The target is conjugative transposon protein TcpC from Intrasporangiaceae.

Target sequence: MVARYYRDAARGLYEPAKTSPSFFEGSSSGTALVDNVNALNAAKAQKIRVTGETKLKSVQHVKTDLTMDLKSTPPAVPIVTFLVCYDVTGVNVVDSRGKSIVPASRKPTGLRLVGVVNREYPSPDGWRVEYVQPKADSC

Starting binder sequence: MEEEELERAGLRFLNGEDIEGSYEELLSALRKVPPEKVPRLAPLFQIFLIMSQQFGFEEAREAFKKAFEEYLREKRR

A model of the two together, with the target as the first chain:
């Protein structure tokens, strides 16, 4: 699911005018989905598009908690957490004139904590990236 | 009041010494308040949302600063 989330996050903005917010629902939920949709709406408004792909240099499993208790406060859903080292050297962001707005100082890699949940557990198709937290500027 | 919270978060992110904390504050505010509610600054927040999703907080801040400087230049015309 992590690889699909990063692929969808970039691909959804390749042609923002043609992308529906529902495009992201196959790979994200929670704040990760909100952030994808907000970026899409911003790209539509600014006529900005993305090219290239984020590459995953490593995905390290951190924790698995399969507790499911929808009656608790907050509701407990199965979650798997990863530390993801991603590489964005191939990603470009261009304005309506085709000019790149990516800073020259762009870091090639970064480290994020990624939480993947399944509200439909044990269905294998229920996993979604729920949140992404920045952890470091490089890896 | 939501609009004022968003503007304050934007200024803190632009100028603050706690870039990671102010980044999280601004992103959290934008999950609650769409940038269109502050139409004069909406392009700045929209650039922030795009850059923060693809990259990290340093890249988002640099793009946000450039957009803010351009906004100020247009105000002085």
């Amino acid at each position: 699911m992590v690889a699909r989330y990063y692929r969808d996050a970039a691909r959804g903005l390749y042609e923002p005018a043609k992308t529906s917010p529902s495009f992201f629902e196959g790979s994200s939920s929670g704040t990760a989905l909100v952030d994808n949709v907000n970026a899409l709406n911003a790209a539509k408004a600014q006529k900005i598009r993305v090219t290239g792909e984020t590459k995953l240099k490593s995905v390290q499993h951190v924790k698995t908690d399969l507790t499911m208790d929808l009656k608790s406060t907050p509701p407990a859903v199965p979650i798997v957490t990863f530390l993801v080292c991603y590489d964005v050297t191939g990603v470009n962001v261009v304005d309506s004139r085709g000019k790149s707005i990516v800073p020259a100082s762009r870091k090639p890699t970064g480290l994020r904590l990624v939480g993947v949940v399944n509200r439909e557990y044990p269905s294998p198709d229920g996993w979604r990236v729920e949140y992404v937290q920045p952890k470091a500027d490089s890896c | 009041m939501e609009e004022e919270e968003l503007e304050r978060a934007g200024l803190r992110f632009l100028n603050g010494e706690d870039i990671e904390g102010s980044y999280e504050e601004l992103l959290s505010a934008l999950r609650k308040v769409p940038p269109e509610k502050v139409p004069r600054l909406a392009p700045l927040f929209q650039i922030f949302l795009i850059m923060s999703q693809q990259f990290g907080f340093e890249e988002a801040r640099e793009a946000f600063k450039k957009a803010f400087e351009e906004y100020l230049r247009e105000k002085r015309r």

All structures and binding outcomes here are computed predictions, not measurements.

Problem: Suppose the binder has tryptophan in place of Ile19, in helix 2. Does it become a poorer binder?

Solution: Yes, it is predicted to be poorer. Neither side chain makes lasting contact with the target, so the contacts leave the loss unexplained. The starting binder remains the working design.

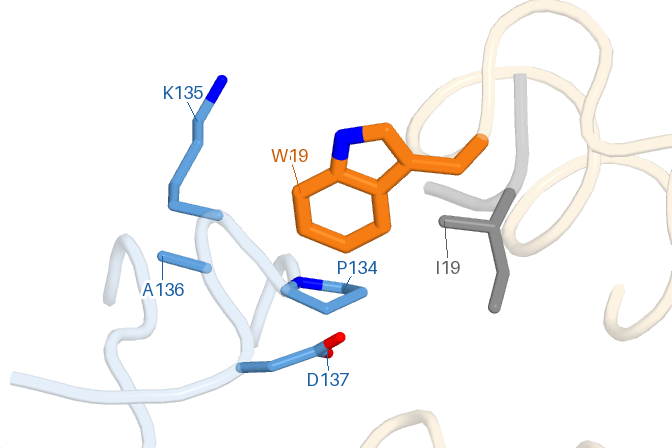
Tryptophan (orange) in place of Ile19 (gray), with target Pro134, Lys135, Ala136 and Asp137 in blue. Only one of the repeated predictions is pictured each time, with dashes for its possible hydrogen bonds; the text counts only contacts that most of the models share.

Problem: Do glutamate in place of Gln53 (helix 3) and leucine in place of Phe57 (helix 4) weaken binding?

Solution: Yes, predicted binding is far weaker, and the variant cannot be placed reliably on the target. Gln53 hydrogen-bonds to target Tyr5 and Asn36 and rests against Asp35 and Ala39, while Phe57 only grazes target Asp137. A negative charge beside Asp35 may be repelled, but neither change is tested alone.

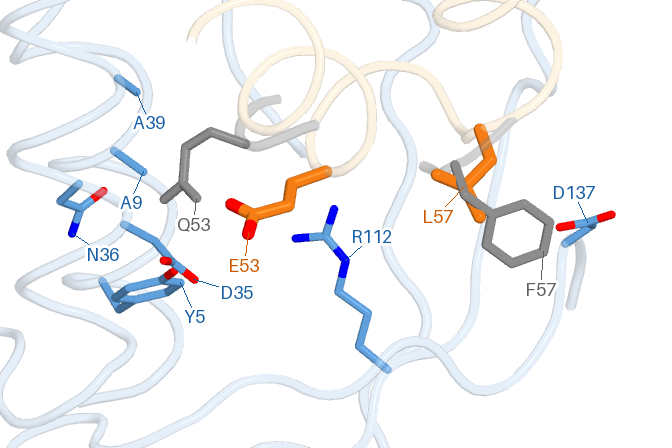
Glutamate and leucine in place of Gln53 and Phe57, overlaid on the earlier pose, with target Tyr5, Asp35, Asn36 and Asp137.

Problem: Is binding preserved with tryptophan in place of the binder's loop residue Phe55?

Solution: No, predicted binding falls sharply, and no dependable bound arrangement emerges. Phe55 nestles among target Val88, Val91, Val93, Val102 and Arg106, its backbone hydrogen-bonded to Arg112. This valine-rich pocket probably lacks room for the larger ring.

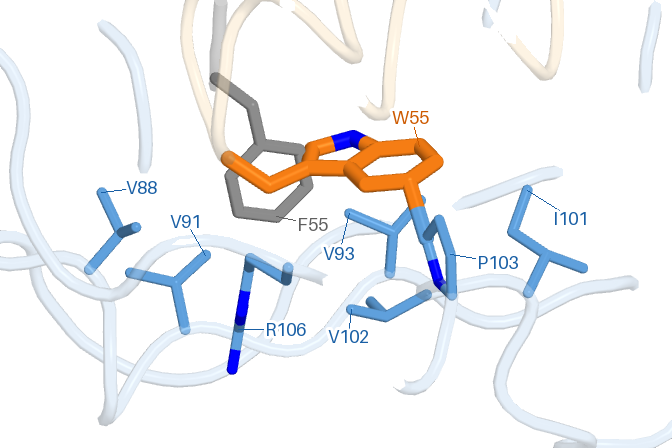
Tryptophan in place of Phe55, with target Val88, Val91, Val93, Val102 and Arg106.

Problem: Suppose helix 2 carries leucine in place of Arg31. Does binding suffer?

Solution: Yes, it is expected to. Arg31 lies against target Thr31 and Val34 and forms a salt bridge with Asp35. Shorter and uncharged, leucine keeps none of this, which likely explains the loss. The binder's Glu62 also loses touch with target Pro103.

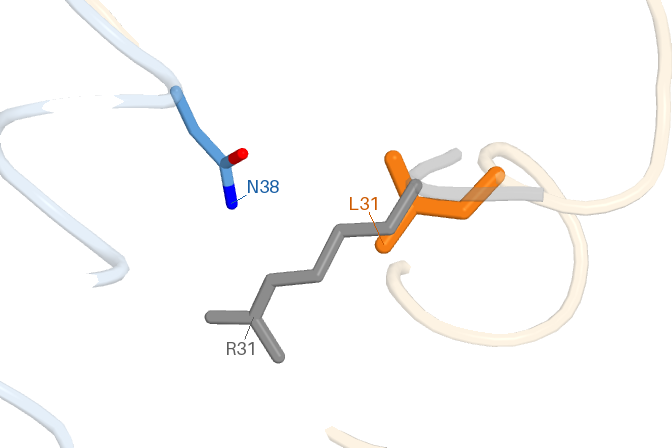
Leucine in place of Arg31, with target Asn38.

Problem: Does proline in place of Phe57, at the start of helix 4, make this a weaker binder?

Solution: No, it is in fact predicted to be stronger. Where phenylalanine only brushes target Asp137, proline settles against target Pro134. Proline often suits the first turn of a helix, so it may steady the backbone while adding a nonpolar contact. This variant becomes the working design.

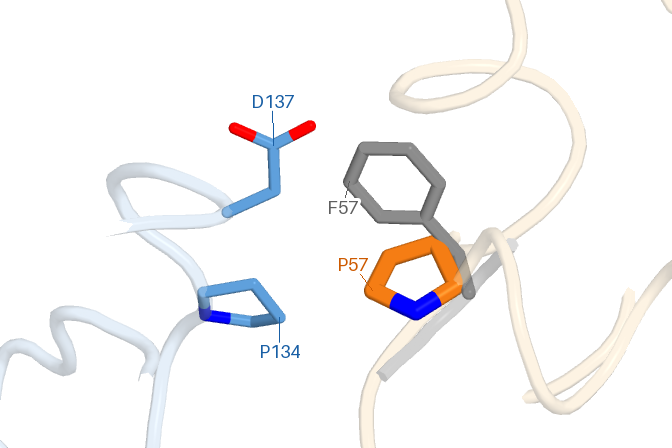
Proline in place of Phe57, with target Pro134 and Asp137.

Problem: Does binding hold up with asparagine in place of Pro35, in a binder loop, and glutamine in place of Glu59, in helix 4?

Solution: No, computed binding is greatly reduced. Binder position 35 has no stable target contact either way. Gln59 still leans on target Arg106 but loses glutamate's hydrogen bond to the Lys107 backbone. Losing that bond and the charge beside a basic loop may be costly, though removing proline could also loosen the binder.

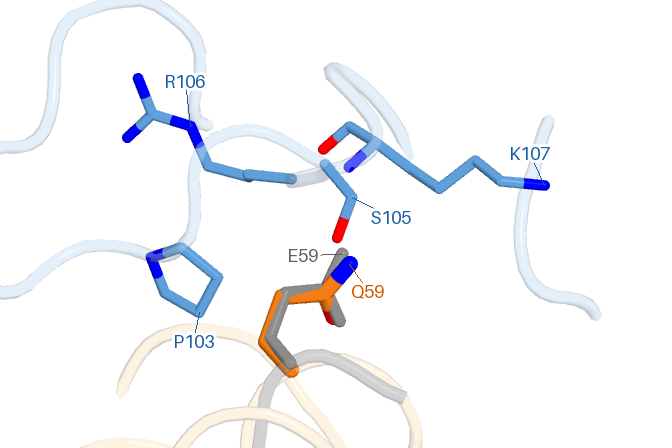
Glutamine in place of Glu59, with target Pro103, Ser105, Arg106 and Lys107.

Problem: Suppose the binder's helix 3 has tyrosine in place of Gln46 and lysine in place of Gln54. Is it a poorer binder?

Solution: Yes, the prediction is poorer. Tyrosine meets target Ala42, Ala45 and Gln46 but gives up the hydrogen bond to that glutamine. Lys54 keeps the hydrogen bond to target Ala9's backbone and the contact with Val50, yet brings charge into nonpolar surroundings. Either change could be responsible.

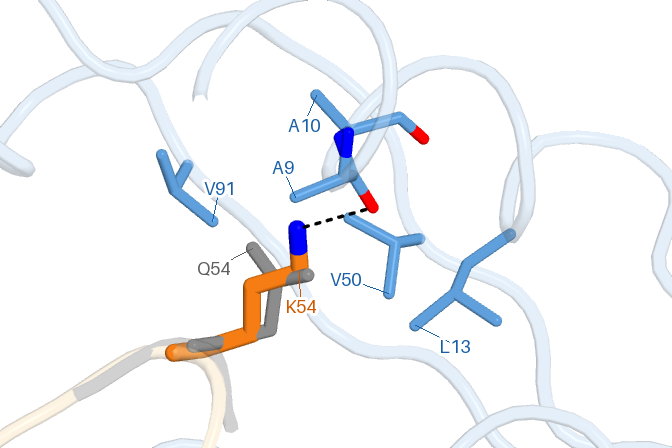
Lysine in place of Gln54, with target Ala9, Ala10, Leu13, Val50 and Val91.

Problem: Might aspartate in place of Leu27 (helix 2) and lysine in place of Val38 (a binder loop) weaken binding?

Solution: Yes, predicted binding is much weaker, and the binder's placement becomes uncertain. Leu27 rests on target Asp35, so aspartate would plausibly set like charges against each other. Val38 has no persistent target contact, but its replacement may contribute too.

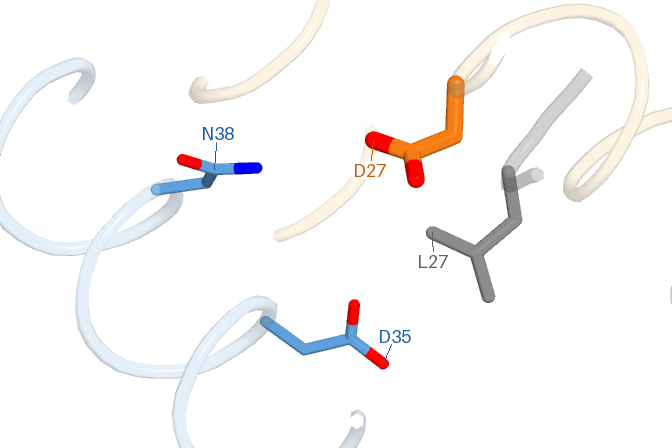
Aspartate in place of Leu27, overlaid on the earlier pose, with target Asp35 and Asn38.

Problem: Is binding preserved with lysine in place of Glu5 (helix 1) and phenylalanine in place of Gln54 (helix 3)?

Solution: Preserved and improved, the prediction says. Binder position 5 stays out of lasting contact. Phe54 gives up glutamine's hydrogen bond to the target backbone but spreads across target Ala9, Ala10, Leu13, Val50 and Val91, and the backbones of binder Ser52 and Gln53 gain hydrogen bonds to target Arg112. Filling this nonpolar hollow is the likely benefit, although the changes are not separated here. Both enter the working design.

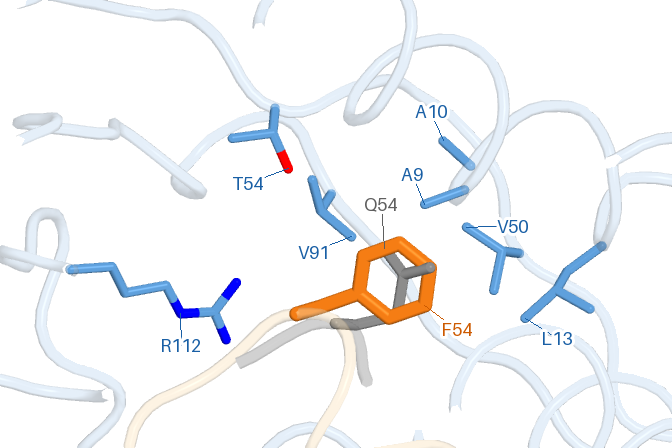
Phenylalanine in place of Gln54, with target Ala9, Ala10, Leu13, Val50, Val91 and Arg112.

Problem: Suppose the loop before helix 4 has proline in place of Gly56. Does binding get worse?

Solution: Yes, modelled binding worsens. Glycine just skims target Tyr86, whereas proline presses on Tyr86 and Asp137, but neighbouring Phe55 loses its backbone hydrogen bond to target Arg112. The turn may need glycine's flexibility more than extra contact.

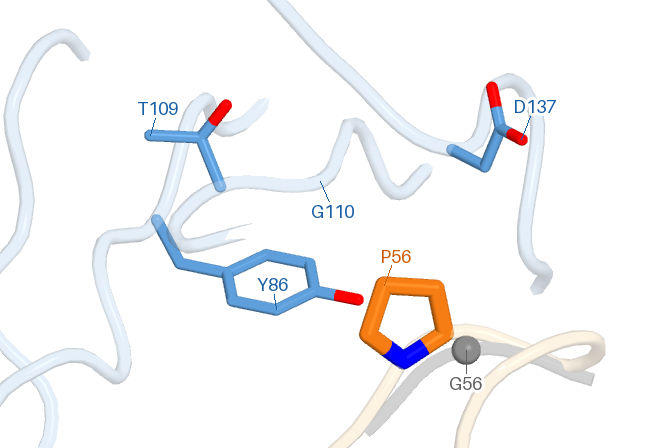
Proline in place of Gly56, with target Tyr86 and Asp137.

Problem: Do lysine in place of Leu49 (helix 3) and alanine in place of Glu59 (helix 4) make a weaker binder?

Solution: Yes, a far weaker one is predicted. Lysine keeps leucine's contacts with target Asn38 and Ala42, though binder Leu30 loses its backbone hydrogen bond to Asn38. Ala59 still touches target Arg106 but lets go of Lys107. Both variants lacking Glu59 fare badly, suggesting that its hydrogen bond matters, but each carries a second change.

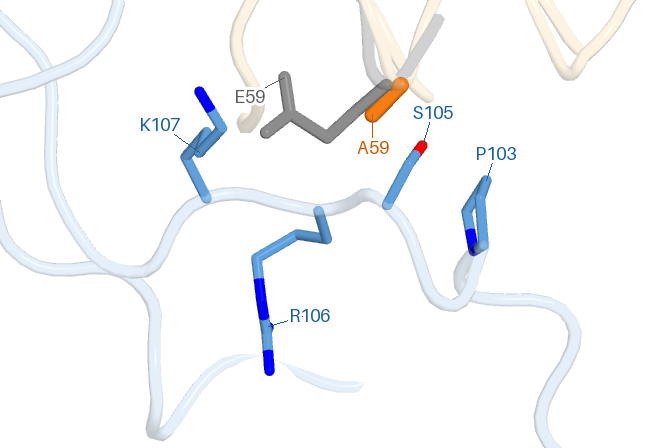
Alanine in place of Glu59, with target Arg106 and Lys107.

Problem: Is binding maintained with leucine in place of Glu20, in helix 2?

Solution: Yes, predicted binding is essentially unchanged. Leucine reaches target Pro134, where glutamate has no regular contact, but this apparently adds little. The working design keeps Glu20.

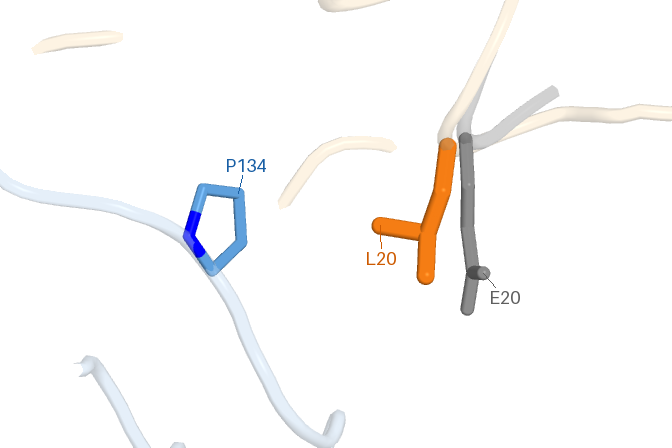
Leucine in place of Glu20, with target Pro134.

Problem: Suppose helix 3 has leucine in place of Ile50 and phenylalanine in place of Met51. Is the binder poorer for it?

Solution: Yes, it is computed to be poorer. Leucine meets the same target residues as isoleucine: Ala42, Ala43 and Ile48. Phenylalanine adds target Val102 and Pro103 to methionine's Val93 and Ile101, while binder Gln46 loses its packing against target Gln46. The new shapes may shift the helix, though neither can be singled out.

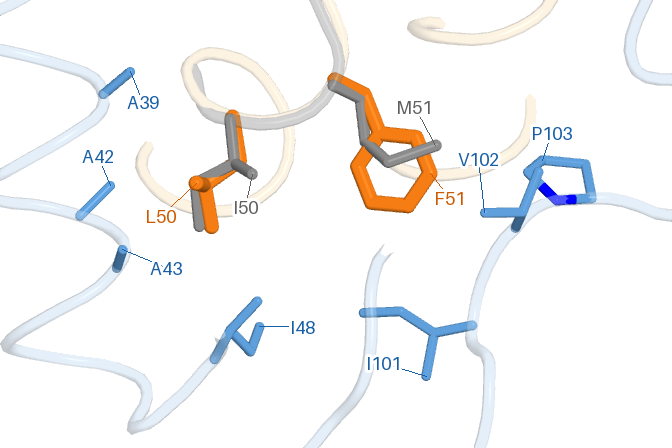
Leucine and phenylalanine in place of Ile50 and Met51, with target Ala42, Ala43, Ile48, Ile101, Val102 and Pro103.

Problem: Does methionine in place of Phe54, in helix 3, weaken binding?

Solution: Yes, weaker binding is expected. Methionine retains target Ala10 and Val50 but loses Ala9, Leu13 and Val91, and binder Ser52 loses its backbone hydrogen bond to target Arg112. This lone change suggests that a broad ring fills the hollow better than a slim, flexible chain.

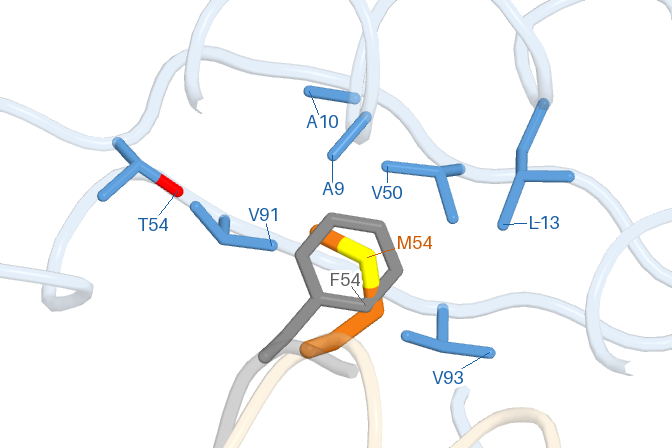
Methionine in place of Phe54, with target Ala9, Ala10, Leu13, Val50 and Val91.

Problem: Is binding preserved with phenylalanine in place of Tyr23, in helix 2?

Solution: Yes, it is predicted to stay about the same. Both rings lie against target Pro134, so the hydroxyl seems dispensable. Tyr23 stays in the working design.

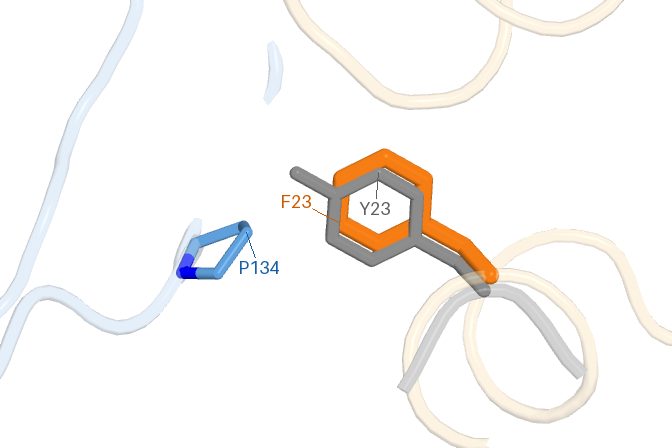
Phenylalanine in place of Tyr23, with target Pro134.

Problem: Suppose helix 3 has tyrosine in place of Ile47 and valine in place of Phe54. Does this give a poorer binder?

Solution: Yes, a much poorer one is predicted. Tyrosine keeps isoleucine's contact with target Ile101, adds Ile48 and hydrogen-bonds to the target's Gln46. Valine hardly reaches the walls of the hollow, and binder Ser52 and Gln53 lose their backbone bonds to target Arg112. An underfilled hollow fits the methionine result, though tyrosine may share the blame.

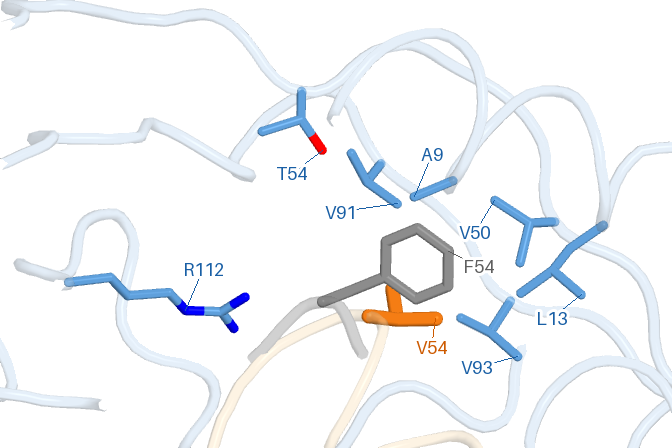
Valine in place of Phe54, with target Leu13, Val50, Val91, Val93 and Arg112.

The best design overall has lysine in place of Glu5, phenylalanine in place of Gln54 and proline in place of Phe57. It is predicted to bind far better than the start, with a confidently modelled interface.

Final sequence: MEEEKLERAGLRFLNGEDIEGSYEELLSALRKVPPEKVPRLAPLFQIFLIMSQFFGPEEAREAFKKAFEEYLREKRR

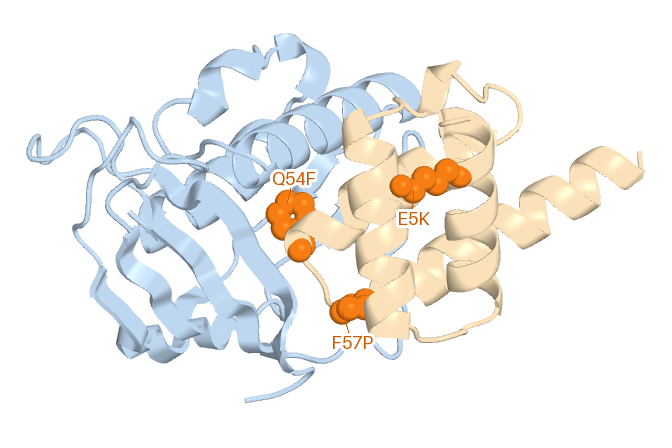
The final complex, with the target pale blue, the binder pale orange and the changed side chains as orange spheres.

The predictions favor an interface built on the binder's helix 3 and the loop after it: phenylalanine at 54 in the hollow around target Leu13 and Val50, phenylalanine at 55 in the valine-rich pocket, then a flexible Gly56 and a compact Pro57. Nonpolar, nonaromatic side chains at binder positions 47, 49, 50 and 51 appear to support this core. Around it, the favored design pairs Arg31 with target Asp35, Gln46 with target Gln46, Gln53 with target Asn36 and Glu59 with the backbone of target Lys107, while the binder's backbone holds target Arg112.

The predictions argue against smaller side chains at binder position 54, tryptophan at 55 or 19, proline at 56 and leucine at 31. With less certainty, since these changes come in pairs, they also discourage placing acids near target Asp35 and removing the binder's Glu59. Extra contact alone does not ensure better predicted binding, especially when it costs an existing hydrogen bond.